Interviewer: The target is a phage tail assembly protein, or possibly one domain of it: MVQVRVHETPSAVAESPVKSDQVRDASGRVITLRELDPVQESRLTVAVGPEMAINVMYMNMYAFPAAAVADIDGEEYPLPQNPKQIEGMLAILGKSGLKAISASLRARAKDEDDEATATAAKN

The starting design is a 66-residue minibinder: SRALSLLKQFMRQARMLMRLLREKKKNKDDDDDDDDDDDIDYKAKNFFRNAPAILEMIIRELEEEQ

Modelled complex:
């Protein structure tokens, strides 16, 4: 039997595997991420307002991670519609939740770039 | 005016991101922090993908001021 896998040497972390659209934060919560389509991204941009939407740090550190949360340990959350809802999600996530989500979003964006490059090379 | 201030902020962010992307290309052979390079690509992609919505809001603000 050949078993070559990423978690071949599991440590104290993995009680159960997470799905590809999920991350586990340092506190042990399983966070399910949603993929924002262009309409949802536009709505988020309008919801934060122009001062915040221009702020690259705010959008990437706070707004996008907060908007990406679909579910935390079975509790569903809608797309934030205003800065107060963004702040509420940030309070729920804390530092551990934000770190896990931010790392996952960055990795997903890189994978999308690699896929687009491969498609362009084929064409 | 608020519209002018917002436009200046937008241009400042856009110029900063373009400069950082250009410097990333120049430092390709530098074996230092590749993680920083990934972060700037992510930030720039998100900013420019959402730029039309940001500019629409700025244009609307400008029209209200006139």
């Amino acid at each position: 039997m050949v078993q070559v896998r990423v978690h071949e040497t599991p440590s104290a972390v993995a009680e159960s595997p997470v799905k590809s659209d999920q991350v586990r934060d340092a506190s042990g919560r399983v966070i399910t991420l949603r993929e924002l389509d262009p309409v949802q991204e536009s709505r988020l941009t309008v919801a934060v307002g122009p001062e915040m939407a221009i702020n690259v740090m705010y959008m990437n550190m706070y707004a996008f991670p907060a908007a990406a949360v679909a579910d935390i340990d079975g509790e569903e959350y809608p797309l934030p519609q205003n800065p107060k809802q963004i702040e509420g999600m940030l309070a729920i996530l804390g530092k551990s939740g934000l770190k896990a989500i931010s790392a996952s979003l960055r990795a997903r964006a890189k994978d999308e770039d690699d896929e687009a490059t491969a498609t362009a090379a084929k064409n | 005016s608020r519209a002018l201030s917002l436009l200046k902020q937008f241009m400042r962010q856009a110029r900063m991101l373009m400069r950082l992307l250009r410097e990333k290309k120049k430092n390709k052979d530098d074996d230092d922090d590749d993680d920083d390079d990934d972060d700037i690509d992510y930030k720039a992609k998100n900013f420019f993908r959402n730029a039309p919505a940001i500019l629409e809001m700025i244009i609307r603000e400008l029209e209200e001021e006139q």

Where do they meet?

Designer: On a mostly helical patch of the target. Pro50, Ile54, Val56 and Phe64 offer nonpolar surface, while Glu41, Glu51, Arg106 and Asp113 supply charges. The binder's first helix lies against target residues 50 to 56, and its second runs across the wider site. All the structures and binding effects here are predictions from computer-built interfaces, not measurements.

Interviewer: Call the best design so far the parent. What happens with Arg2→Leu, Arg49→Gln and Met57→Phe together?

Designer: That mutant is a much poorer predicted binder, with no reliable pose. In the parent, Arg2 and Arg49 form salt bridges with the target's Glu51 and Glu41, and Met57 rests against its Thr45, Val46, Gly49 and Pro50. Two positive charges go and a rigid ring replaces a flexible chain, so I can't blame any one substitution.

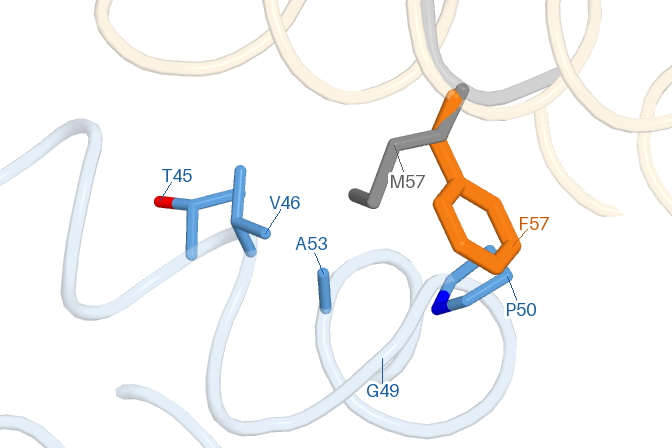
Met57→Phe laid onto the parent's pose near target Thr45, Val46, Gly49, Pro50 and Ala53, with the old side chain gray, the new one orange and target residues blue. Here and below, any dashes link polar atoms that lie close in one sampled model; the description keeps to bonds found in a majority of the models.

Interviewer: What about Gln13→Asn, in the first helix?

Designer: It makes a far poorer predicted binder. Gln13 lies against the target's Ile54 and Val56, whereas the mutant has no dependable placement. Asparagine keeps the amide but is one carbon shorter, which may spoil the fit.

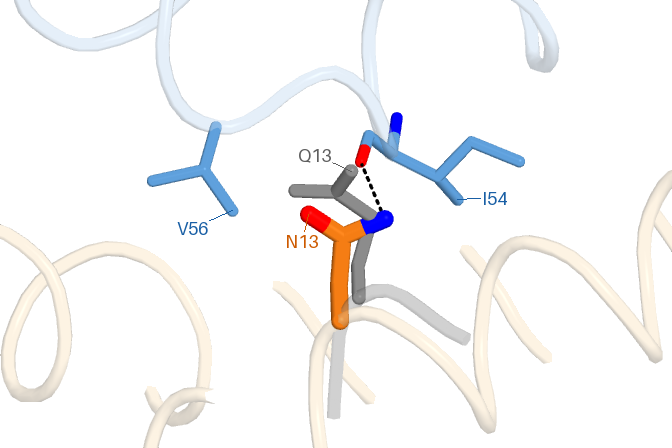
Gln13→Asn beside target Ile54 and Val56.

Interviewer: And Leu6→Tyr, in the same helix?

Designer: A much poorer predicted binder results. Leu6 nestles against the target's Pro50, Glu51 and Ile54. The tyrosine mutant's position is uncertain, so I can only infer that the larger ring suits that spot badly.

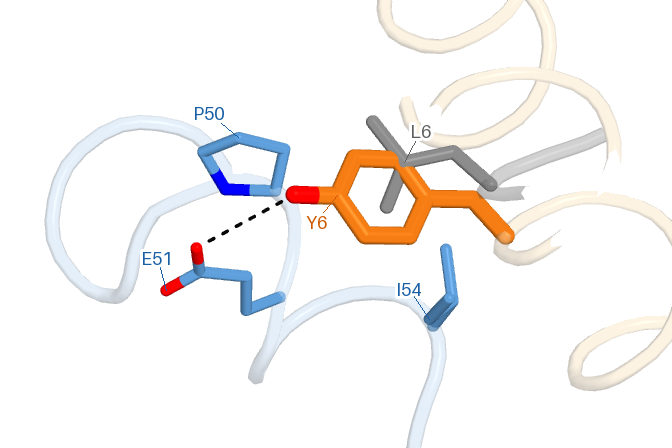
Leu6→Tyr with target Pro50, Glu51 and Ile54.

Interviewer: How do Leu17→Met, Lys43→Tyr and Asn46→Val fare together?

Designer: The mutant is about as good a predicted binder as the parent, which stays. Met17 settles on the target's Val56, which leucine only grazes. Tyr43 keeps lysine's contacts with Val56 and Asn60 and adds the target's Met57. Val46 still touches the target's Asn60 and Phe64 but cannot make asparagine's hydrogen bond to Asn60. Gains and losses may cancel, or each may be small.

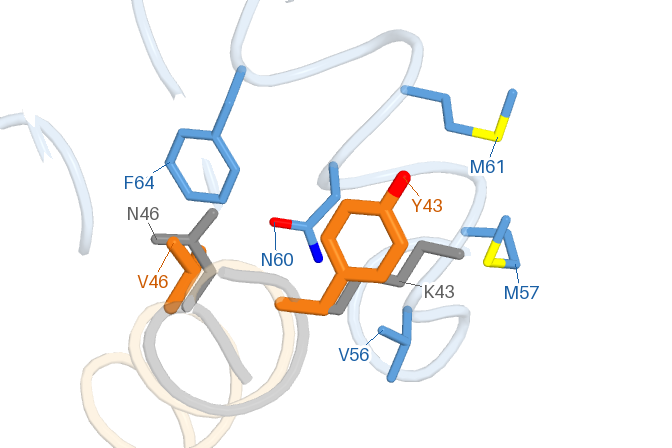
Lys43→Tyr and Asn46→Val with target Val56, Met57, Asn60, Met61 and Phe64.

Interviewer: What does Lys45→Tyr do in the second helix?

Designer: It gives a far poorer predicted binder. Lys45 forms a salt bridge with the target's Asp113, which uncharged tyrosine cannot replace. No trustworthy pose emerges, but the lost charge pair is a plausible cause.

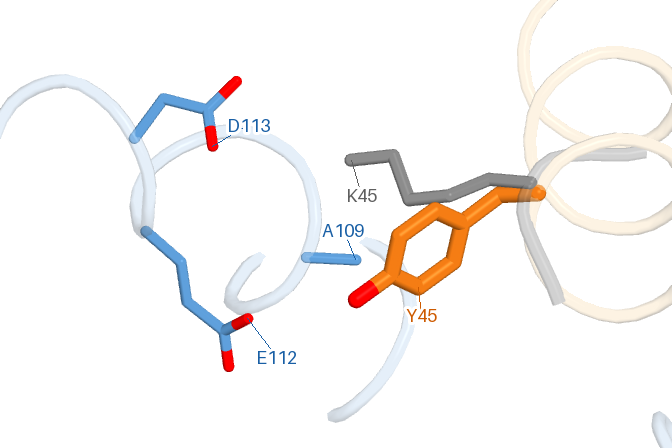
Lys45→Tyr near target Ala109, Glu112 and Asp113.

Interviewer: And Asn50→Leu, further along that helix?

Designer: This is a better predicted binder, and it becomes the parent. Asn50 makes a hydrogen bond to the target's Thr45, while leucine instead leans on its Glu41 and Phe64. Covering an aromatic ring with a nonpolar side chain is probably worth more here than that bond, since water competes for polar groups.

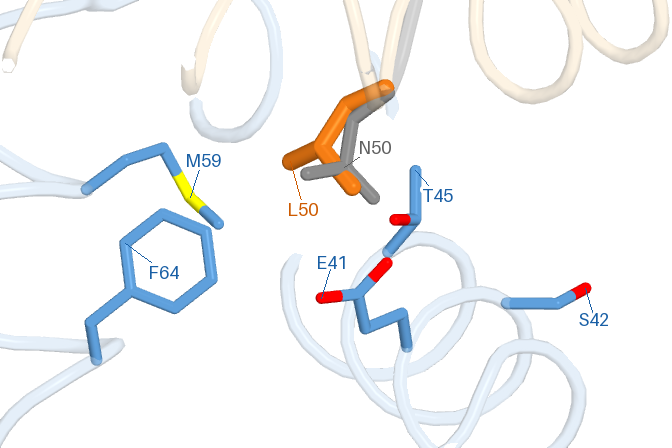
Asn50→Leu among target Glu41, Ser42, Thr45, Met59 and Phe64.

Interviewer: With Leu50 in place, what about Asp38→His?

Designer: As a predicted binder it is roughly level with the parent, so it isn't kept. Asp38, in the second helix, has no lasting contact with the target. Histidine touches the target's Lys110 and hydrogen-bonds to its backbone, and the binder's Leu6 picks up target Ile54. The contacts don't explain why these additions bring no clear gain.

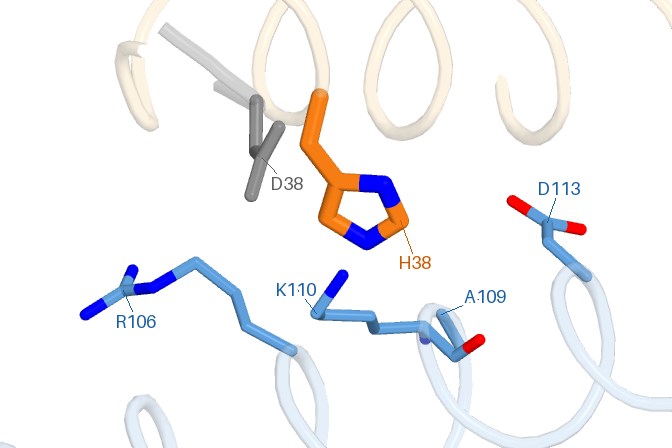
Asp38→His near target Arg106, Ala109, Lys110 and Asp113.

Interviewer: Take Leu6→Ile, Phe10→Thr and Met57→Phe as a set.

Designer: They make a much poorer predicted binder, lacking a credible pose. In the parent, Leu6 touches the target's Pro50 and Glu51, Phe10 covers its Ile54, and Met57 meets its Thr45, Val46 and Pro50. Isoleucine and threonine branch close to the backbone and favor helices less, and threonine gives up a broad nonpolar face. Phe57 again arrives with other changes, so its own effect is unknown.

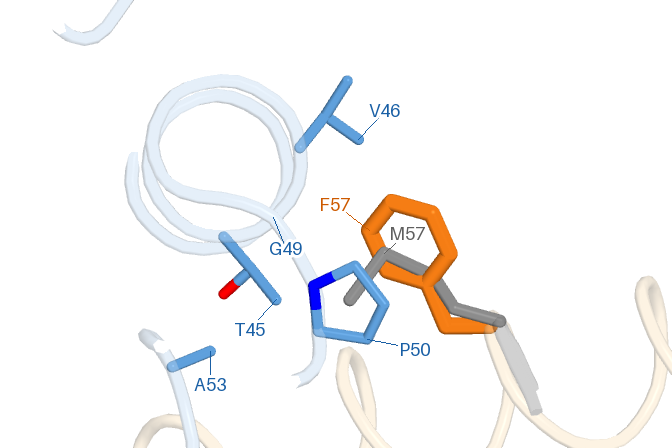
Met57→Phe with target Thr45, Val46, Gly49, Pro50 and Ala53.

Interviewer: What about Arg2→Ile alone?

Designer: The mutant is a far poorer predicted binder. Isoleucine cannot maintain the salt bridge to the target's Glu51, and the model finds no convincing arrangement. That charge pair probably helps position the start of the first helix, which also fits the earlier mutant containing Leu2.

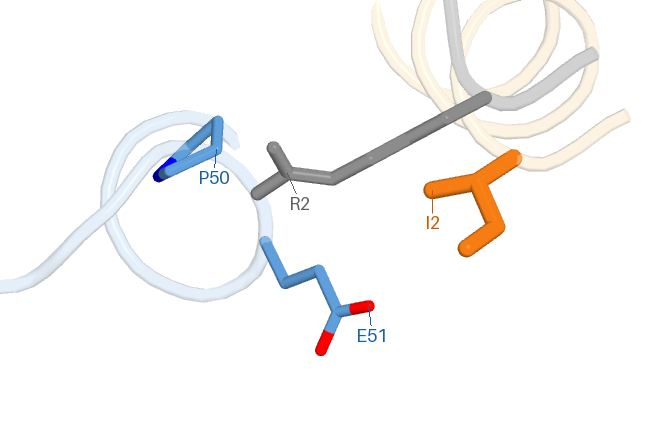
Arg2→Ile beside target Pro50 and Glu51.

Interviewer: And Gln9→Met, in the first helix?

Designer: Methionine makes a better predicted binder and is carried forward. Both side chains lie on the target's Ile54, but methionine offers a nonpolar end in place of an amide, presumably a better match. Elsewhere, the binder's Lys45 gains a salt bridge to target Glu112 and its Met57 reaches target Gly49, while its Leu17 eases off target Val56. The benefit may not be entirely local.

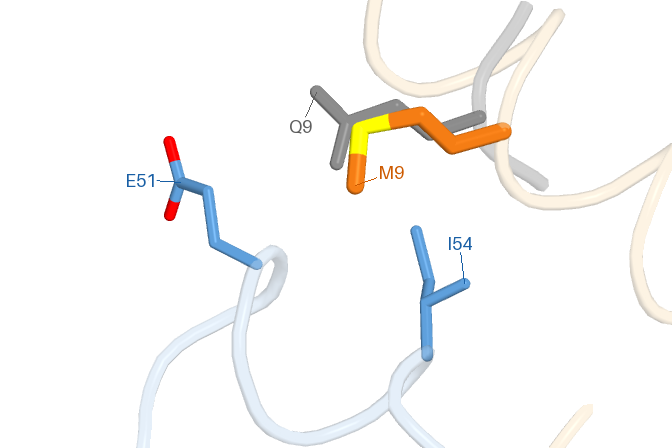
Gln9→Met with target Glu51 and Ile54.

Interviewer: On that parent, what does Leu17→Phe do?

Designer: It yields a much poorer predicted binder. The ring sits on the target's Val56, which leucine only brushes, but the binder's Gln13 loses Val56 and its Phe47 loses target Ile54. The bulky ring may displace its neighbors, whereas flexible methionine was tolerated here as part of a set.

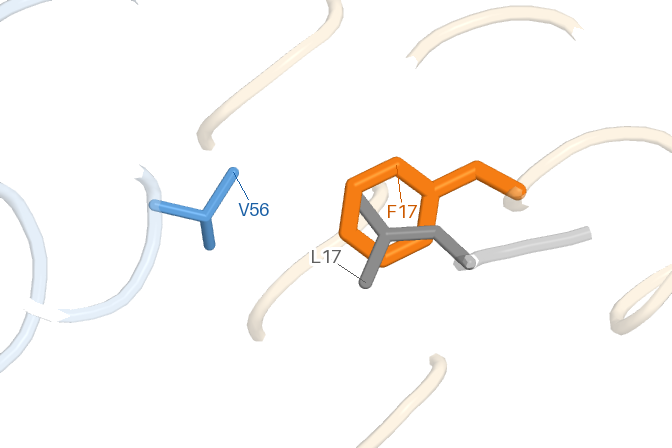
Leu17→Phe beside target Val56.

Interviewer: How does Gln13→Lys compare?

Designer: It is a far poorer predicted binder than the parent. Glutamine rests on the target's Ile54 and Val56, but lysine hardly reaches either. Its charged tip may prefer water to that nonpolar surface.

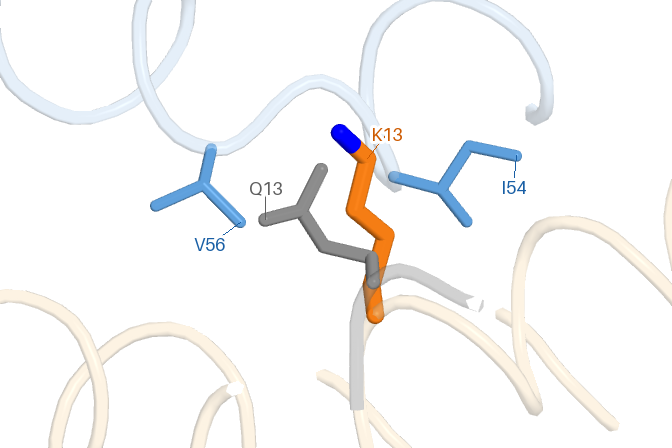
Gln13→Lys near target Ile54 and Val56.

Interviewer: What about Arg49→Met, in the second helix?

Designer: That one is a poorer predicted binder, though the drop is more moderate. Arginine both touches the target's Glu41 and forms a salt bridge with it. Methionine keeps the touch and adds the target's Phe64, but that apparently doesn't repay the lost charge pair.

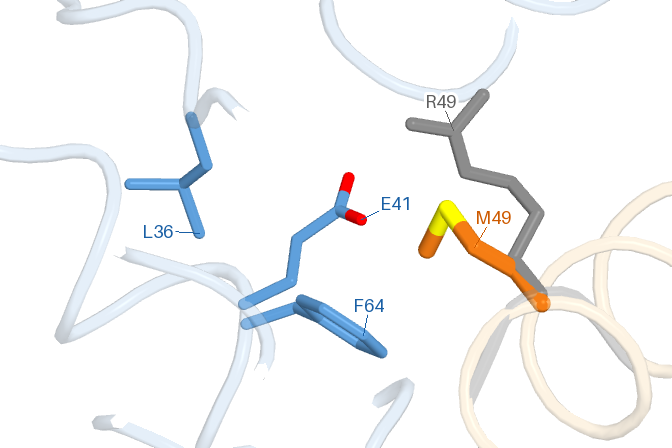
Arg49→Met with target Leu36, Glu41 and Phe64.

Interviewer: And Gln13→Asn, now that the parent has Met9 and Leu50?

Designer: Again it is a much poorer predicted binder. This time asparagine does contact the target's Ile54 and Val56, as glutamine does, and the binder's Leu17 gains Val56. Those contacts don't account for the drop. Asparagine's weaker preference for helices might contribute.

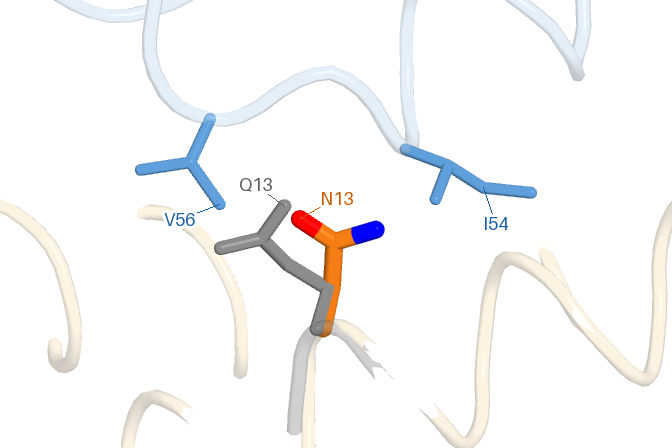
Gln13→Asn against target Ile54 and Val56.

Interviewer: What happens with Gln13→Arg?

Designer: Arginine gives a far poorer predicted binder. It trades glutamine's packing on the target's Ile54 and Val56 for a hydrogen bond to the Ile54 backbone. Taken with asparagine and lysine, this suggests that the position needs glutamine's particular combination of length and neutrality.

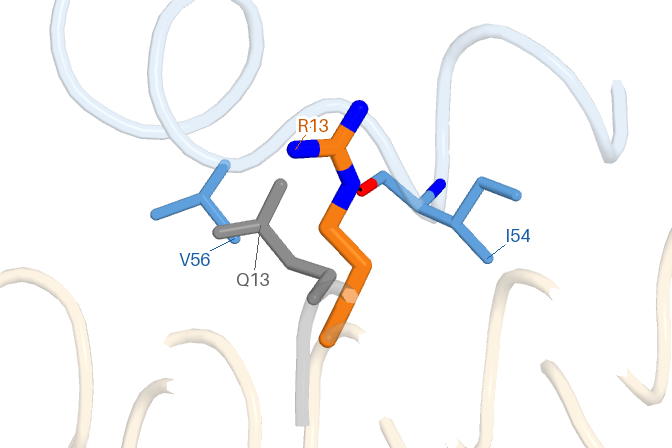
Gln13→Arg with target Ile54 and Val56.

Interviewer: And Phe47→Leu, in the second helix?

Designer: The result is a much poorer predicted binder. Phe47 spans the target's Ile54 and Val56, and the leucine mutant has no well-defined pose. Leucine is nonpolar too, so the ring's size and flat shape probably matter.

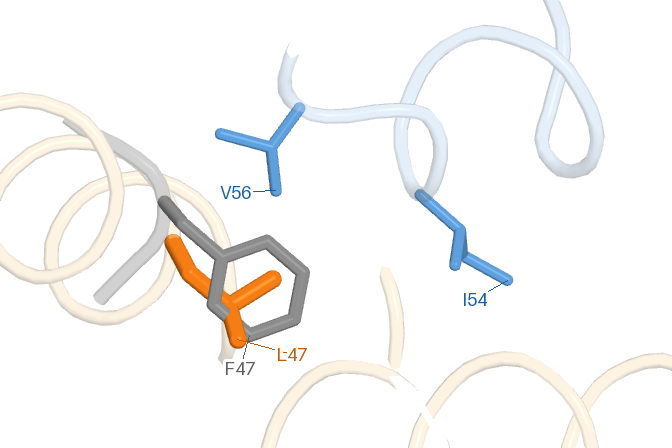
Phe47→Leu beside target Ile54 and Val56.

Interviewer: What about Ser5→Arg, Lys28→Glu and Ala53→Val together?

Designer: This mutant is a better predicted binder, and all three substitutions are kept. Ser5, in the first helix, has no steady partner, whereas Arg5 forms a salt bridge with the target's Glu51. In the second helix, Val53 keeps alanine's contact with target Thr45 and adds Ser42. Position 28, in a loop, makes no consistent target contact either way. Meanwhile the binder's Tyr42 loses target Asn60 and Leu105, and its Lys45 loses the bridge to Glu112. The new charge pair and fuller packing could both help, but their effects can't be separated.

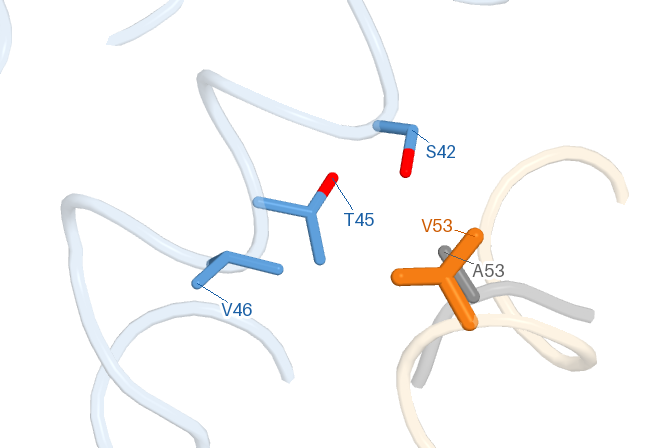
Ala53→Val with target Ser42, Thr45 and Val46.

Interviewer: Which design comes out best overall?

Designer: That one, carrying Ser5→Arg, Gln9→Met, Lys28→Glu, Asn50→Leu and Ala53→Val. It is a far better predicted binder than the start, and its interface is modelled with confidence. Its sequence is: SRALRLLKMFMRQARMLMRLLREKKKNEDDDDDDDDDDDIDYKAKNFFRLAPVILEMIIRELEEEQ

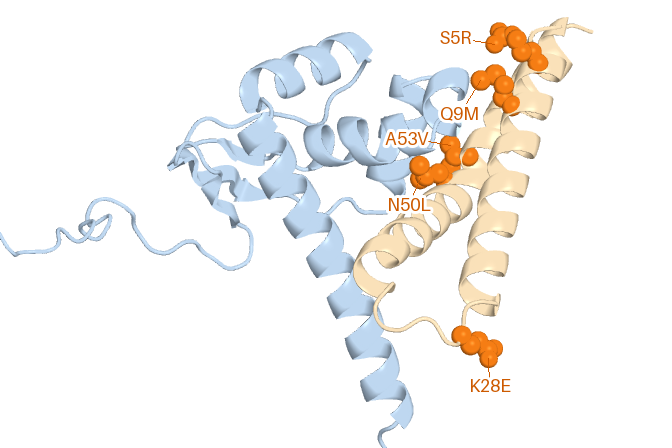
The whole final complex, with the target pale blue, the binder pale orange and the side chains that differ from the start as orange spheres.

Interviewer: So what does this target want from a binder?

Designer: The predictions favor a nonpolar center with positive charges around it. In the center, the binder's Met9, Phe10, Gln13 and Phe47 cover the target's Ile54 and Val56, Leu6 and Met57 flank its Pro50, and Leu50 meets its Phe64. Nonpolar side chains do better than the original amides at 9 and 50, but 13 favors glutamine and 47 its aromatic ring.

Around that center, the predictions favor arginine at 2 for the target's Glu51, lysine at 45 for its Asp113 and arginine at 49 for its Glu41. Arg5 and Val53 fit in too, though their support comes only as part of a set.

They disfavor removing the charges at 2, 45 or 49, shortening or charging the side chain at 13, and placing tyrosine at 6 or phenylalanine at 17. An extra contact, as at 17 or 38, is not enough to make a better predicted binder, so additions look most promising when they suit the local chemistry and preserve the central packing and these salt bridges.